A phenylalanine juts from a helix of HmoA, a heme-degrading monooxygenase from Breznakia, offering its ring to an antibody Fv. Around it lie leucines and glutamates, with an aspartate on a nearby loop. All the structures and outcomes here are computed rather than measured, so any judgment about binding is a prediction.

The target sequence: MIRHVVMWKLKEDLTPFEREQLMLEFKLNMSNLGPIVEGIVKIEVIVDILDSSNMDMLLISEFESKDALNQYQNHPKHKDATKCLKGMAKIRSCVDYVL

The starting Fv: VH: EVKLVESGGGLVKLGGSLKLSCAASGFTSSYDLDSWVRQTPEKRLELVAAIFRRRGTKYYPDTVKGLFTISRDNAKNTLYLQMSRLKSEDTALYYCTRNPLETTVIFNFEYWGQGTSVTVSS VL: DIVLTQSTSSLSASLGDRVTITCRASQDVDYYISWYQQRPDGTVKLLIYYADNLQSGVPSRFSGSGSGTDYSLTITNLEQEDIATYFCQQNFLFRGPTFGGGTKLEIK

Here is the predicted structure of the unmutated complex.
């Protein structure tokens, strides 16, 4: 089982409403992949981040295998789900590890 | 089931003020987007205000920015629209709406009330 | 603002017919189109979201299609309860949502 963790810091020039809309749209899009994409064990976007954080939101996910993770990352539905974030993130960081 | 009931509409003079209420019952989510959508006498639908439950972030189109204020009382599960300096073009049927954000689209209007009528007279 | 044009303001059809209602956006809205039914009593119901997704509890005789600037709502096997006005609505990110002018459907 593979855990896939991604964090983003969003562009600073988004209005408060644009930030809220983007974060919630992305959260819904990624959650909806769970039933659709094979090999996803868990997938969730965390938008309620404590003030001590230096990032704005977090994806936490688990996959059946490294092959499942790779298929997910290349899946057309994943591309559709993530396109709202295109050009909107200042920083993206990712950690993958075996459970 | 979500149920929305608007109140507070009526006849008001040009330049006057009015506060609409929307009592909500049923399921609530921390991610609810609540809105006021009006239908003009010409039958056009227009969003006039929206508020996210999560952080209270508000949206207003330019036509009403600075004139209308959306707010909510979470303890009473009630949405409000304060309207000020009312003009003849504000005459409309005002609907309360809720999107519980269970779909992939933020500005959907999934649940609608029956509407409350506002008439602005000269 | 993104302008939505429903070129047909009124449409008459017979029970059992197939009807198509069109909506054109002033710019590409990337499938961010929803469709609403407003019945004569004023009741409003979401039918379709993200161009072609059927809202829960909506009959399968309703369907949506389109891309770019051109979208449509199709109703098959038209029933008496389908007497209503149908509105398209765009919800493209970072643009305030706007509605089409509506298409009133009547049964002959």
């Amino acid at each position: 089982m593979i855990r896939h963790v991604v964090m983003w810091k969003l562009k600073e020039d988004l209005t408060p409403f644009e930030r809220e809309q983007l974060m919630l749209e992305f959260k819904l899009n990624m959650s909806n992949l769970g039933p659709i994409v094979e090999g996803i064990v868990k997938i969730e976007v965390i938008v309620d981040i404590l003030d001590s954080s230096n990032m704005d939101m977090l994806l936490i996910s688990e996959f059946e295998s490294k092959d499942a993770l790779n298929q997910y990352q290349n899946h057309p539905k994943h591309k559709d789900a993530t396109k709202c974030l295109k050009g909107m993130a200042k920083i993206r960081s990712c950690v993958d590890y075996v459970l | 089931e979500v149920k929305l009931v608007e109140s507070g509409g009526g006849l008001v003079k040009l330049g006057g003020s009015l506060k609409l209420s929307c009592a909500a019952s049923g399921f609530t989510s921390s991610y609810d987007l609540d809105s006021w959508v009006r239908q003009t006498p010409e039958k056009r639908l227009e969003l006039v205000a929206a508020i996210f439950r999560r952080r209270g972030t508000k949206y207003y189109p330019d036509t009403v920015k600075g004139l209308f204020t959306i707010s909510r009382d979470n303890a009473k599960n009630t949405l409000y629209l304060q309207m000020s300096r009312l003009k003849s073009e504000d005459t409309a049927l005002y609907y309360c709406t809720r999107n519980p954000l269970e779909t992939t689209v933020i500005f959907n209007f999934e649940y609608w009330g029956q509407g409350t009528s506002v008439t602005v007279s000269s | 603002d993104i302008v939505l044009t429903q070129s047909t303001s009124s449409l008459s059809a017979s029970l059992g017919d197939r009807v198509t209602i069109t909506c054109r956006a002033s710019q590409d809205v990337d499938y961010y189109i929803s469709w609403y039914q407003q019945r004569p009593d004023g009741t409003v119901k979401l039918l379709i979201y993200y161009a072609d997704n059927l809202q829960s509890g909506v009959p399968s005789r309703f369907s949506g299609s389109g891309s770019g600037t051109d979208y449509s709502l199709t109703i098959t096997n038209l029933e008496q309860e389908d007497i209503a006005t149908y509105f398209c609505q765009q919800n493209f990110l970072f643009r305030g949502p706007t509605f089409g002018g509506g298409t009133k459907l009547e049964i002959k």

Numbering runs sequentially along each chain. Antibody residues are marked heavy or light, and unmarked residues belong to the target.

That phenylalanine is F17, and at the start heavy F52, heavy T57, heavy Y59 and heavy F107 surround it. Heavy Y31 and heavy R54 reach D48 on the loop, while light F94 rests among L14, E18, L22 and M88. Each variant is built on the running best and compared with it, beginning with this design.

What happens with heavy Y59R+F107V? The variant ranks far lower. Both original rings lie against F17, one from CDR-H2 and one from CDR-H3. With a charged chain and a small branched group in their places, no reliable pose emerges. Lost aromatic packing is a plausible cause, though the new contacts cannot be read.

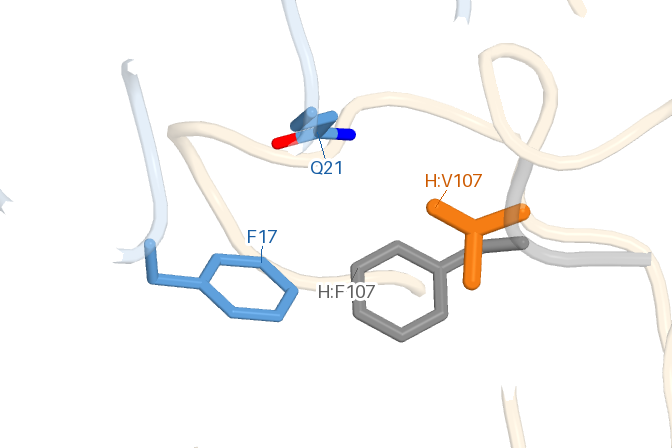
Heavy F107V near target F17 and Q21, with the variant laid onto the earlier pose, the old side chain gray, the new one orange and target residues blue. These views use one predicted model apiece and draw its polar contacts as dashes; some don't hold up in repeat predictions, and the text doesn't count them.

How does heavy F52Y + light F94L fare? It ranks lower. Heavy Y52 keeps the old ring's contacts with F17, E20 and L24 and adds Q21. In CDR-L3, light L94 still meets E18 and M88 but no longer reaches L14 or L22. The leucine's shorter reach into this greasy patch looks the likelier cost.

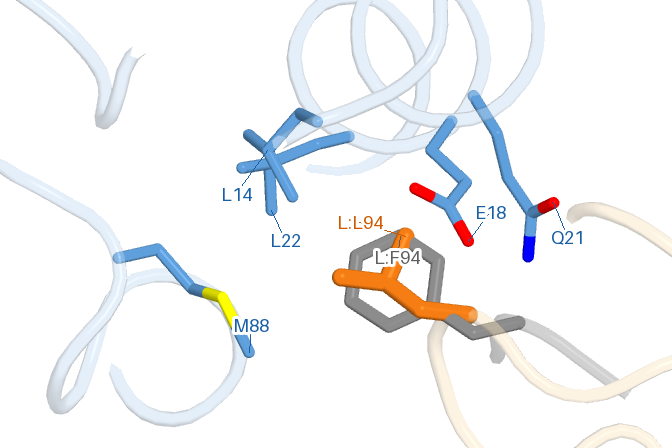
Light F94L beside target L14, E18, Q21, L22 and M88.

And heavy L101M + light F94K? The ranking is about the same. Heavy L101 in CDR-H3 rests on L28, whereas methionine only grazes L24 and L28. Light K94 keeps just E18, an acid that may suit its positive charge. Heavy I106 loses its backbone hydrogen bond to E25, but heavy L33 and heavy A50 settle against F17. Such gains may offset the losses, so the ring at light 94 is not indispensable.

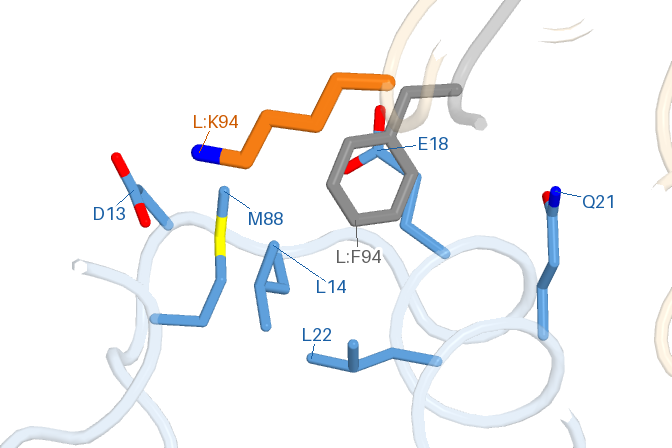
Light F94K with target D13, L14, E18, Q21, L22 and M88.

What about heavy Y59H + light F94V? This pair ranks lower. Heavy H59 still lies on F17, but light V94 merely brushes E18, giving up the phenylalanine's patch with no charge to offer instead. Across the interface, heavy Y31 loses its hydrogen bond to D48 and heavy R54 lets go of V47. Either mutation could be responsible.

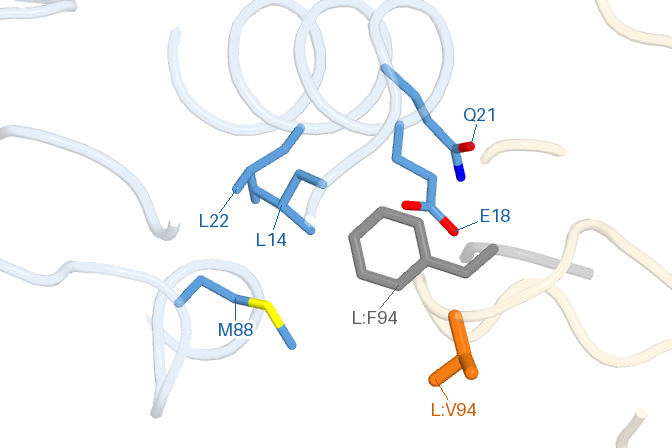
Light F94V facing target L14, E18, Q21, L22 and M88.

Where does heavy T57S+I106A land? It ranks higher and becomes the running best. In CDR-H2, heavy S57 keeps the threonine's contacts with P16 and F17 and adds a hydrogen bond to E20. In CDR-H3, heavy A106 retains Q21 but gives up the isoleucine's contacts with L24 and E25. Meanwhile heavy L33 and heavy A50 close on F17, and the backbone of heavy R55 bonds to E20. Smaller side chains may let the loops seat better, but the credit belongs to the pair.

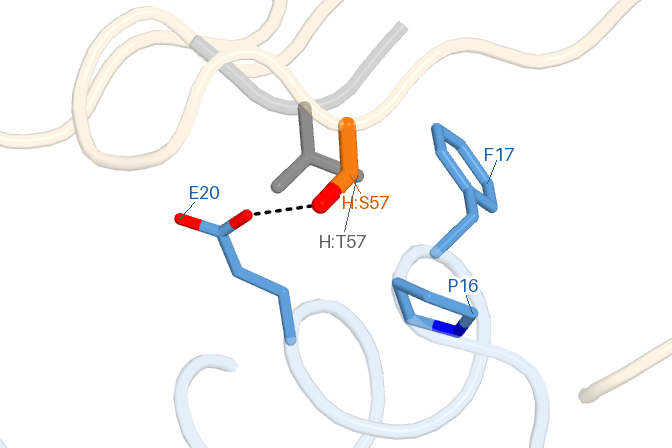
Heavy T57S next to target P16, F17 and E20.

What does heavy Y31I+S57Y do? It ranks far lower. Heavy Y31 in CDR-H1 lies along L24, K27 and V47 and hydrogen bonds to D48. Isoleucine has neither the length nor the hydroxyl, and scarcely reaches L24. Heavy Y57 covers P16, F17 and E20, yet the bonds to E20 from the serine and the heavy R55 backbone disappear. Losing polar anchors on both acids probably hurts.

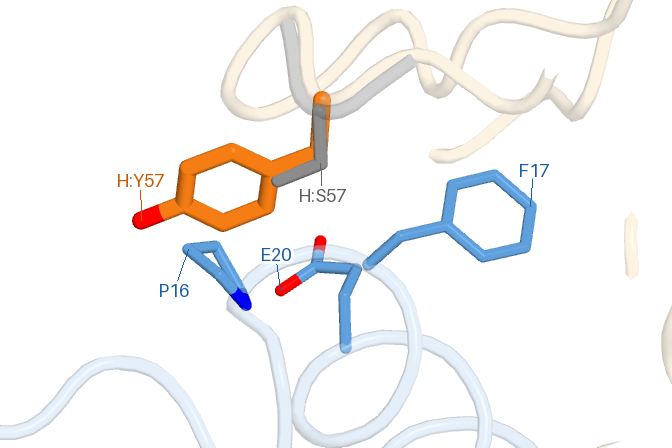
Heavy S57Y against target P16, F17 and E20.

How about heavy G56S+T104E? The result is a lower rank. Heavy T104 only skims L28, and the glutamate finds a hydrogen bond to target N32. But heavy S56 loses the glycine's faint touch on E20, and its neighbors heavy R55 and heavy S57 lose their bonds to that acid. Glycine may allow a turn in CDR-H2 that serine resists.

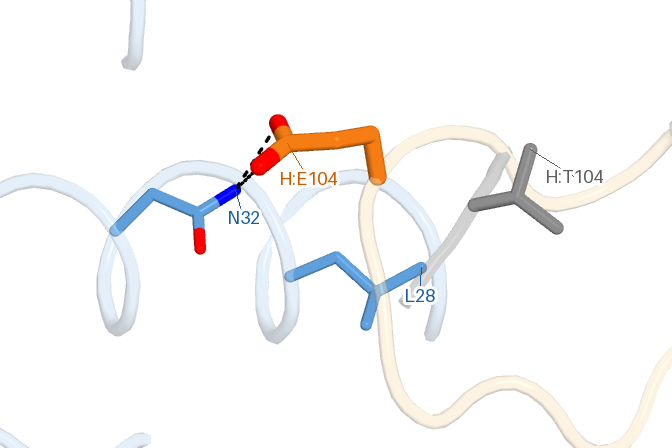
Heavy T104E near target L28 and N32.

Does heavy E102V+F107S change the ranking? Hardly at all. Heavy 102 stays at the fringe near L28 as either residue. Heavy S107 abandons the ring's contact with F17, and heavy A106 slips off Q21. Since this ring can go at no apparent cost, heavy Y59R becomes the stronger suspect in the opening variant.

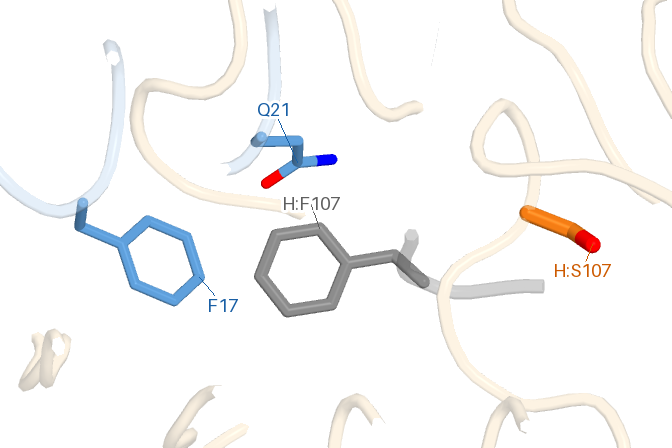
Heavy F107S with target F17 and Q21.

What comes of heavy T103F+T104Y? The rank holds about level. Both CDR-H3 threonines sit at the edge of L28, and the rings are just as peripheral: heavy F103 grazes L28 and N32, and heavy Y104 grazes E25 and N29. The light chain gains contacts with K83, while heavy Y31 loses its bond to D48. Bulk seems to add little where it finds no surface to cover.

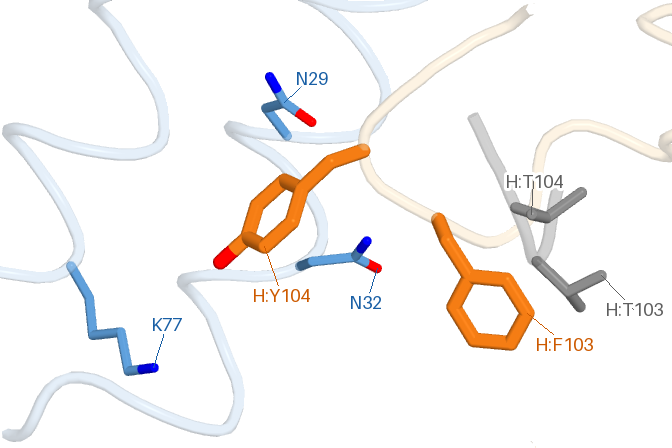
Heavy T104Y and T103F near target N29, N32 and K77, with the old binder laid onto the new pose.

How does heavy A50Y+R54N compare? It comes in lower. Heavy R54 forms salt bridges with E20 and D48 and hydrogen bonds to the V47 backbone. The shorter, neutral asparagine manages only a hydrogen bond to D48, although heavy R55 takes over the V47 bond. Heavy Y50 touches F17 as alanine did, while heavy F107 loses it. Removing a positive charge between acids is a likely cost, and crowding at F17 may add to it.

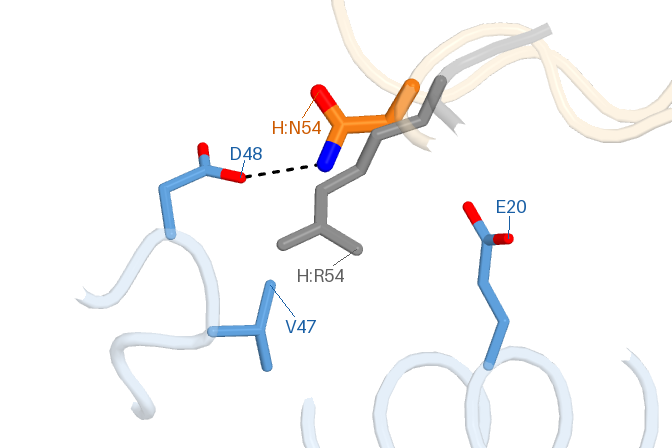
Heavy R54N among target E20, V47 and D48.

What is the effect of heavy S30K+F52Y? The variant ranks higher and takes over as the running best. Heavy S30 in CDR-H1 makes no lasting contact, but lysine reaches D48 and forms a salt bridge. Heavy Y52 covers the same F17, E20, Q21 and L24 as the phenylalanine. Heavy R55 and heavy S57 lose their hydrogen bonds to E20. The new charge pair is the most visible explanation, though it is never tested alone.

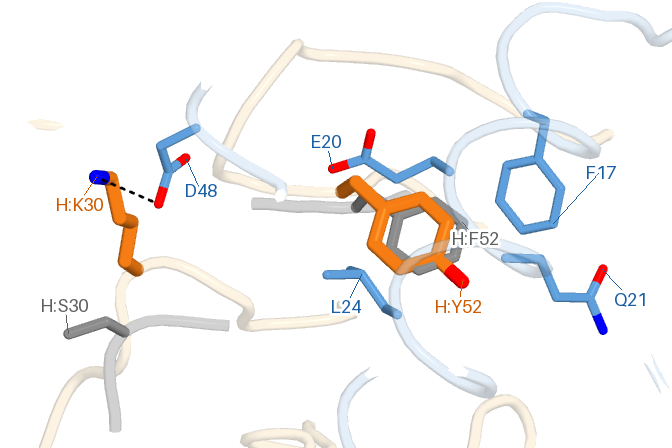
Heavy F52Y and S30K with target F17, E20, Q21, L24 and D48.

And heavy L101Y+E102V? That combination ranks lower. Heavy L101 now rests on L24, and the tyrosine extends to K27 and L28 and hydrogen bonds to the helix backbone. However, heavy V102 drifts from the target, heavy V105 leaves E25 and heavy A106 leaves Q21. The ring may win its contacts by displacing the rest of CDR-H3.

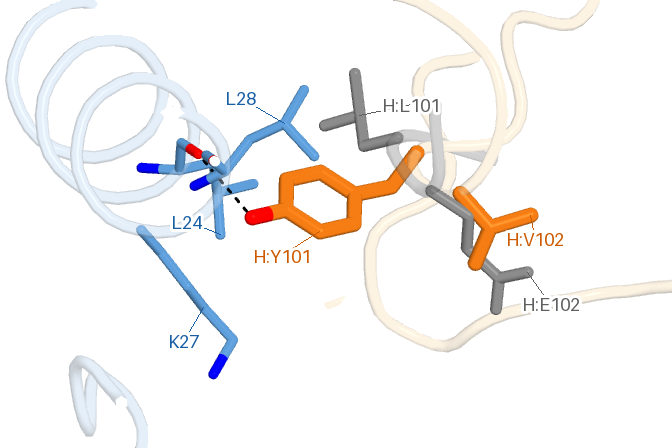
Heavy L101Y and E102V beside target L24, K27 and L28.

How does heavy Y31H+Y59G turn out? Its rank falls sharply. Heavy H31 keeps L24 but loses the tyrosine's contacts with K27, V47 and D48. Heavy G59, with no side chain, is left barely in reach of F17. Both positions have featured in earlier steep drops, which suggests that the full tyrosines matter, although their shares cannot be separated.

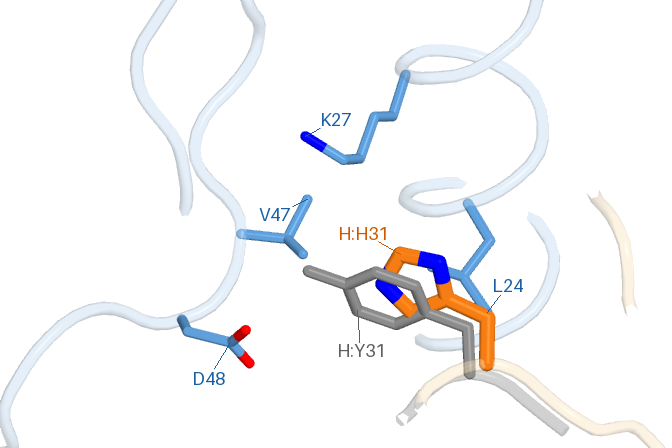
Heavy Y31H near target L24, K27, V47 and D48.

What about light Y32K+F94L? It ranks below the running best. In CDR-L1, light Y32 both lies against E25 and hydrogen bonds to it, and lysine exchanges this for a salt bridge. Light L94 holds only E18, losing L14, L22 and M88. An exposed charge pair apparently cannot repay the lost packing.

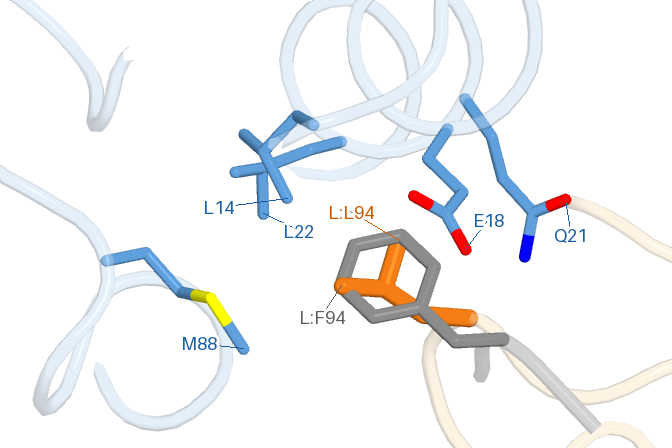
Light F94L alongside target L14, E18, Q21, L22 and M88.

Does heavy K58T + light G96P move the ranking? It stays essentially unchanged. Heavy 58 only brushes F17 as lysine or threonine, and light 96 has no stable target contact in either form. Heavy R54 picks up some packing on E20, but otherwise the interface seems indifferent.

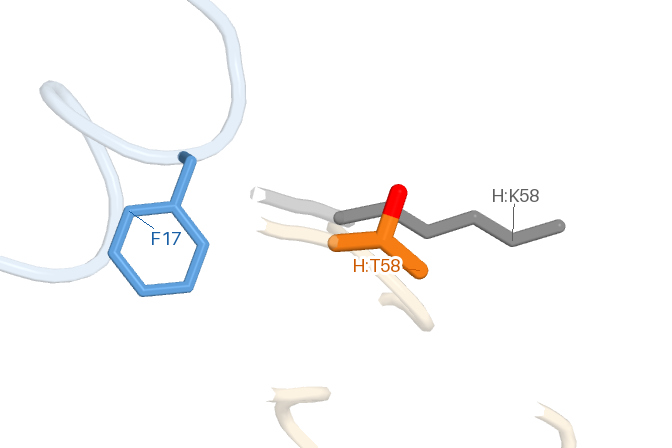
Heavy K58T near target F17.

Where does heavy D32A+L101Y end up? Far lower in the ranking. Neither aspartate nor alanine at heavy 32 holds the target, and this time heavy Y101 meets only L24, as leucine does. Once again heavy V105 and heavy A106 come away from E25 and Q21. The contacts don't explain the size of the drop, though the aspartate might support the antibody's own loops.

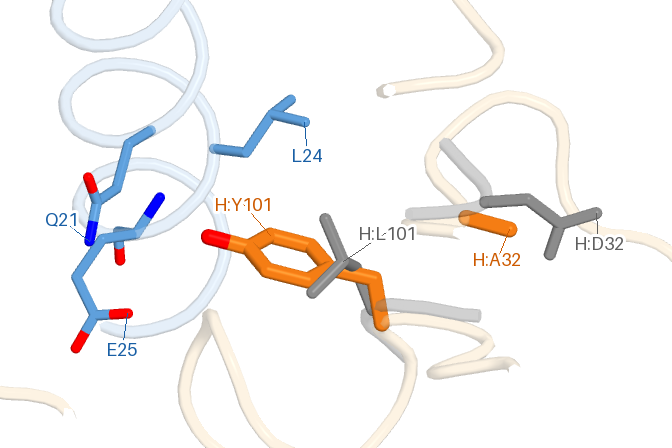
Heavy L101Y and D32A with target Q21, L24 and E25.

What happens with heavy Y52R+T103S? It ranks lower. Heavy R52 keeps E20 and L24 but loses the ring's contacts with F17 and Q21, and forms no salt bridge in return. Heavy A50 also leaves F17, and CDR-H3 loosens from Q21 and E25. Heavy 103 remains marginal near L28, so the missing flat aromatic face is the likelier cause.

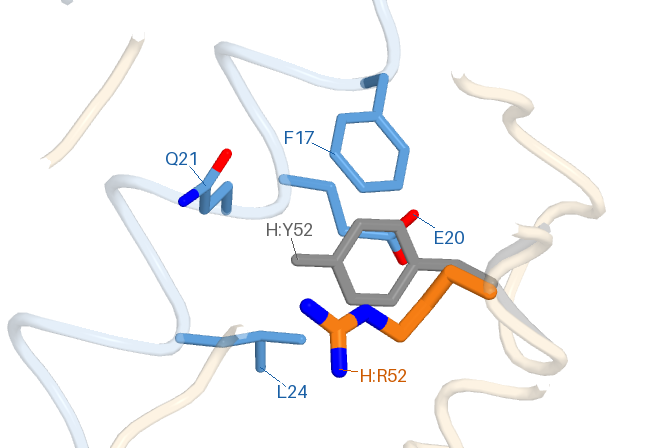
Heavy Y52R facing target F17, E20, Q21 and L24.

The best design overall carries heavy S30K+F52Y+T57S+I106A. It ranks far higher than the start, and its interface is predicted with confidence.

Its sequence: VH: EVKLVESGGGLVKLGGSLKLSCAASGFTSKYDLDSWVRQTPEKRLELVAAIYRRRGSKYYPDTVKGLFTISRDNAKNTLYLQMSRLKSEDTALYYCTRNPLETTVAFNFEYWGQGTSVTVSS VL: DIVLTQSTSSLSASLGDRVTITCRASQDVDYYISWYQQRPDGTVKLLIYYADNLQSGVPSRFSGSGSGTDYSLTITNLEQEDIATYFCQQNFLFRGPTFGGGTKLEIK

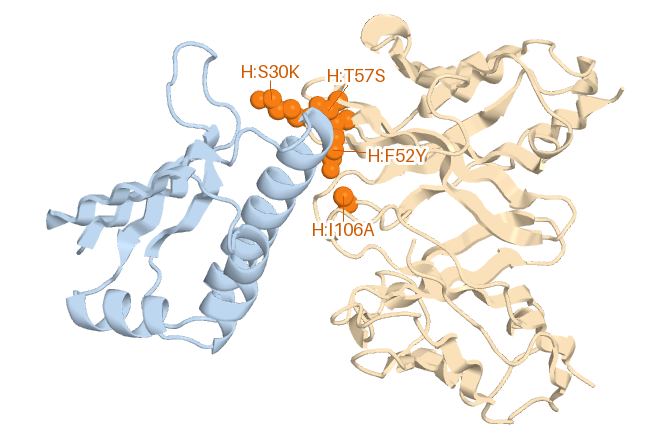
The whole final complex, with the target pale blue, the binder pale orange and side chains that differ from the start as orange spheres.

For this target, the predictions favor aromatic cover for F17, from a ring at heavy 52 and tyrosine at heavy 59, while the ring at heavy 107 appears optional. They favor tyrosine at heavy 31 to span L24, K27 and V47 and reach D48, along with positive side chains facing the acids: arginine at heavy 54 for E20 and D48, and lysine at heavy 30 for D48. Small residues at heavy 57 and heavy 106 do well together. On the light chain, tyrosine at light 32 suits E25 and phenylalanine at light 94 suits the L14, L22 and M88 patch, though a variant with lysine there holds its rank.

Since every mutation is tested with a partner, the warnings are inferences too. The predictions argue against leucine or valine at light 94, tyrosine at heavy 57 or heavy 101, and replacing heavy G56 or heavy D32 merely because they make little contact. Extra bulk at heavy 103 and heavy 104 brings no predicted gain, and a new contact is of little use if it pulls neighboring residues off the helix.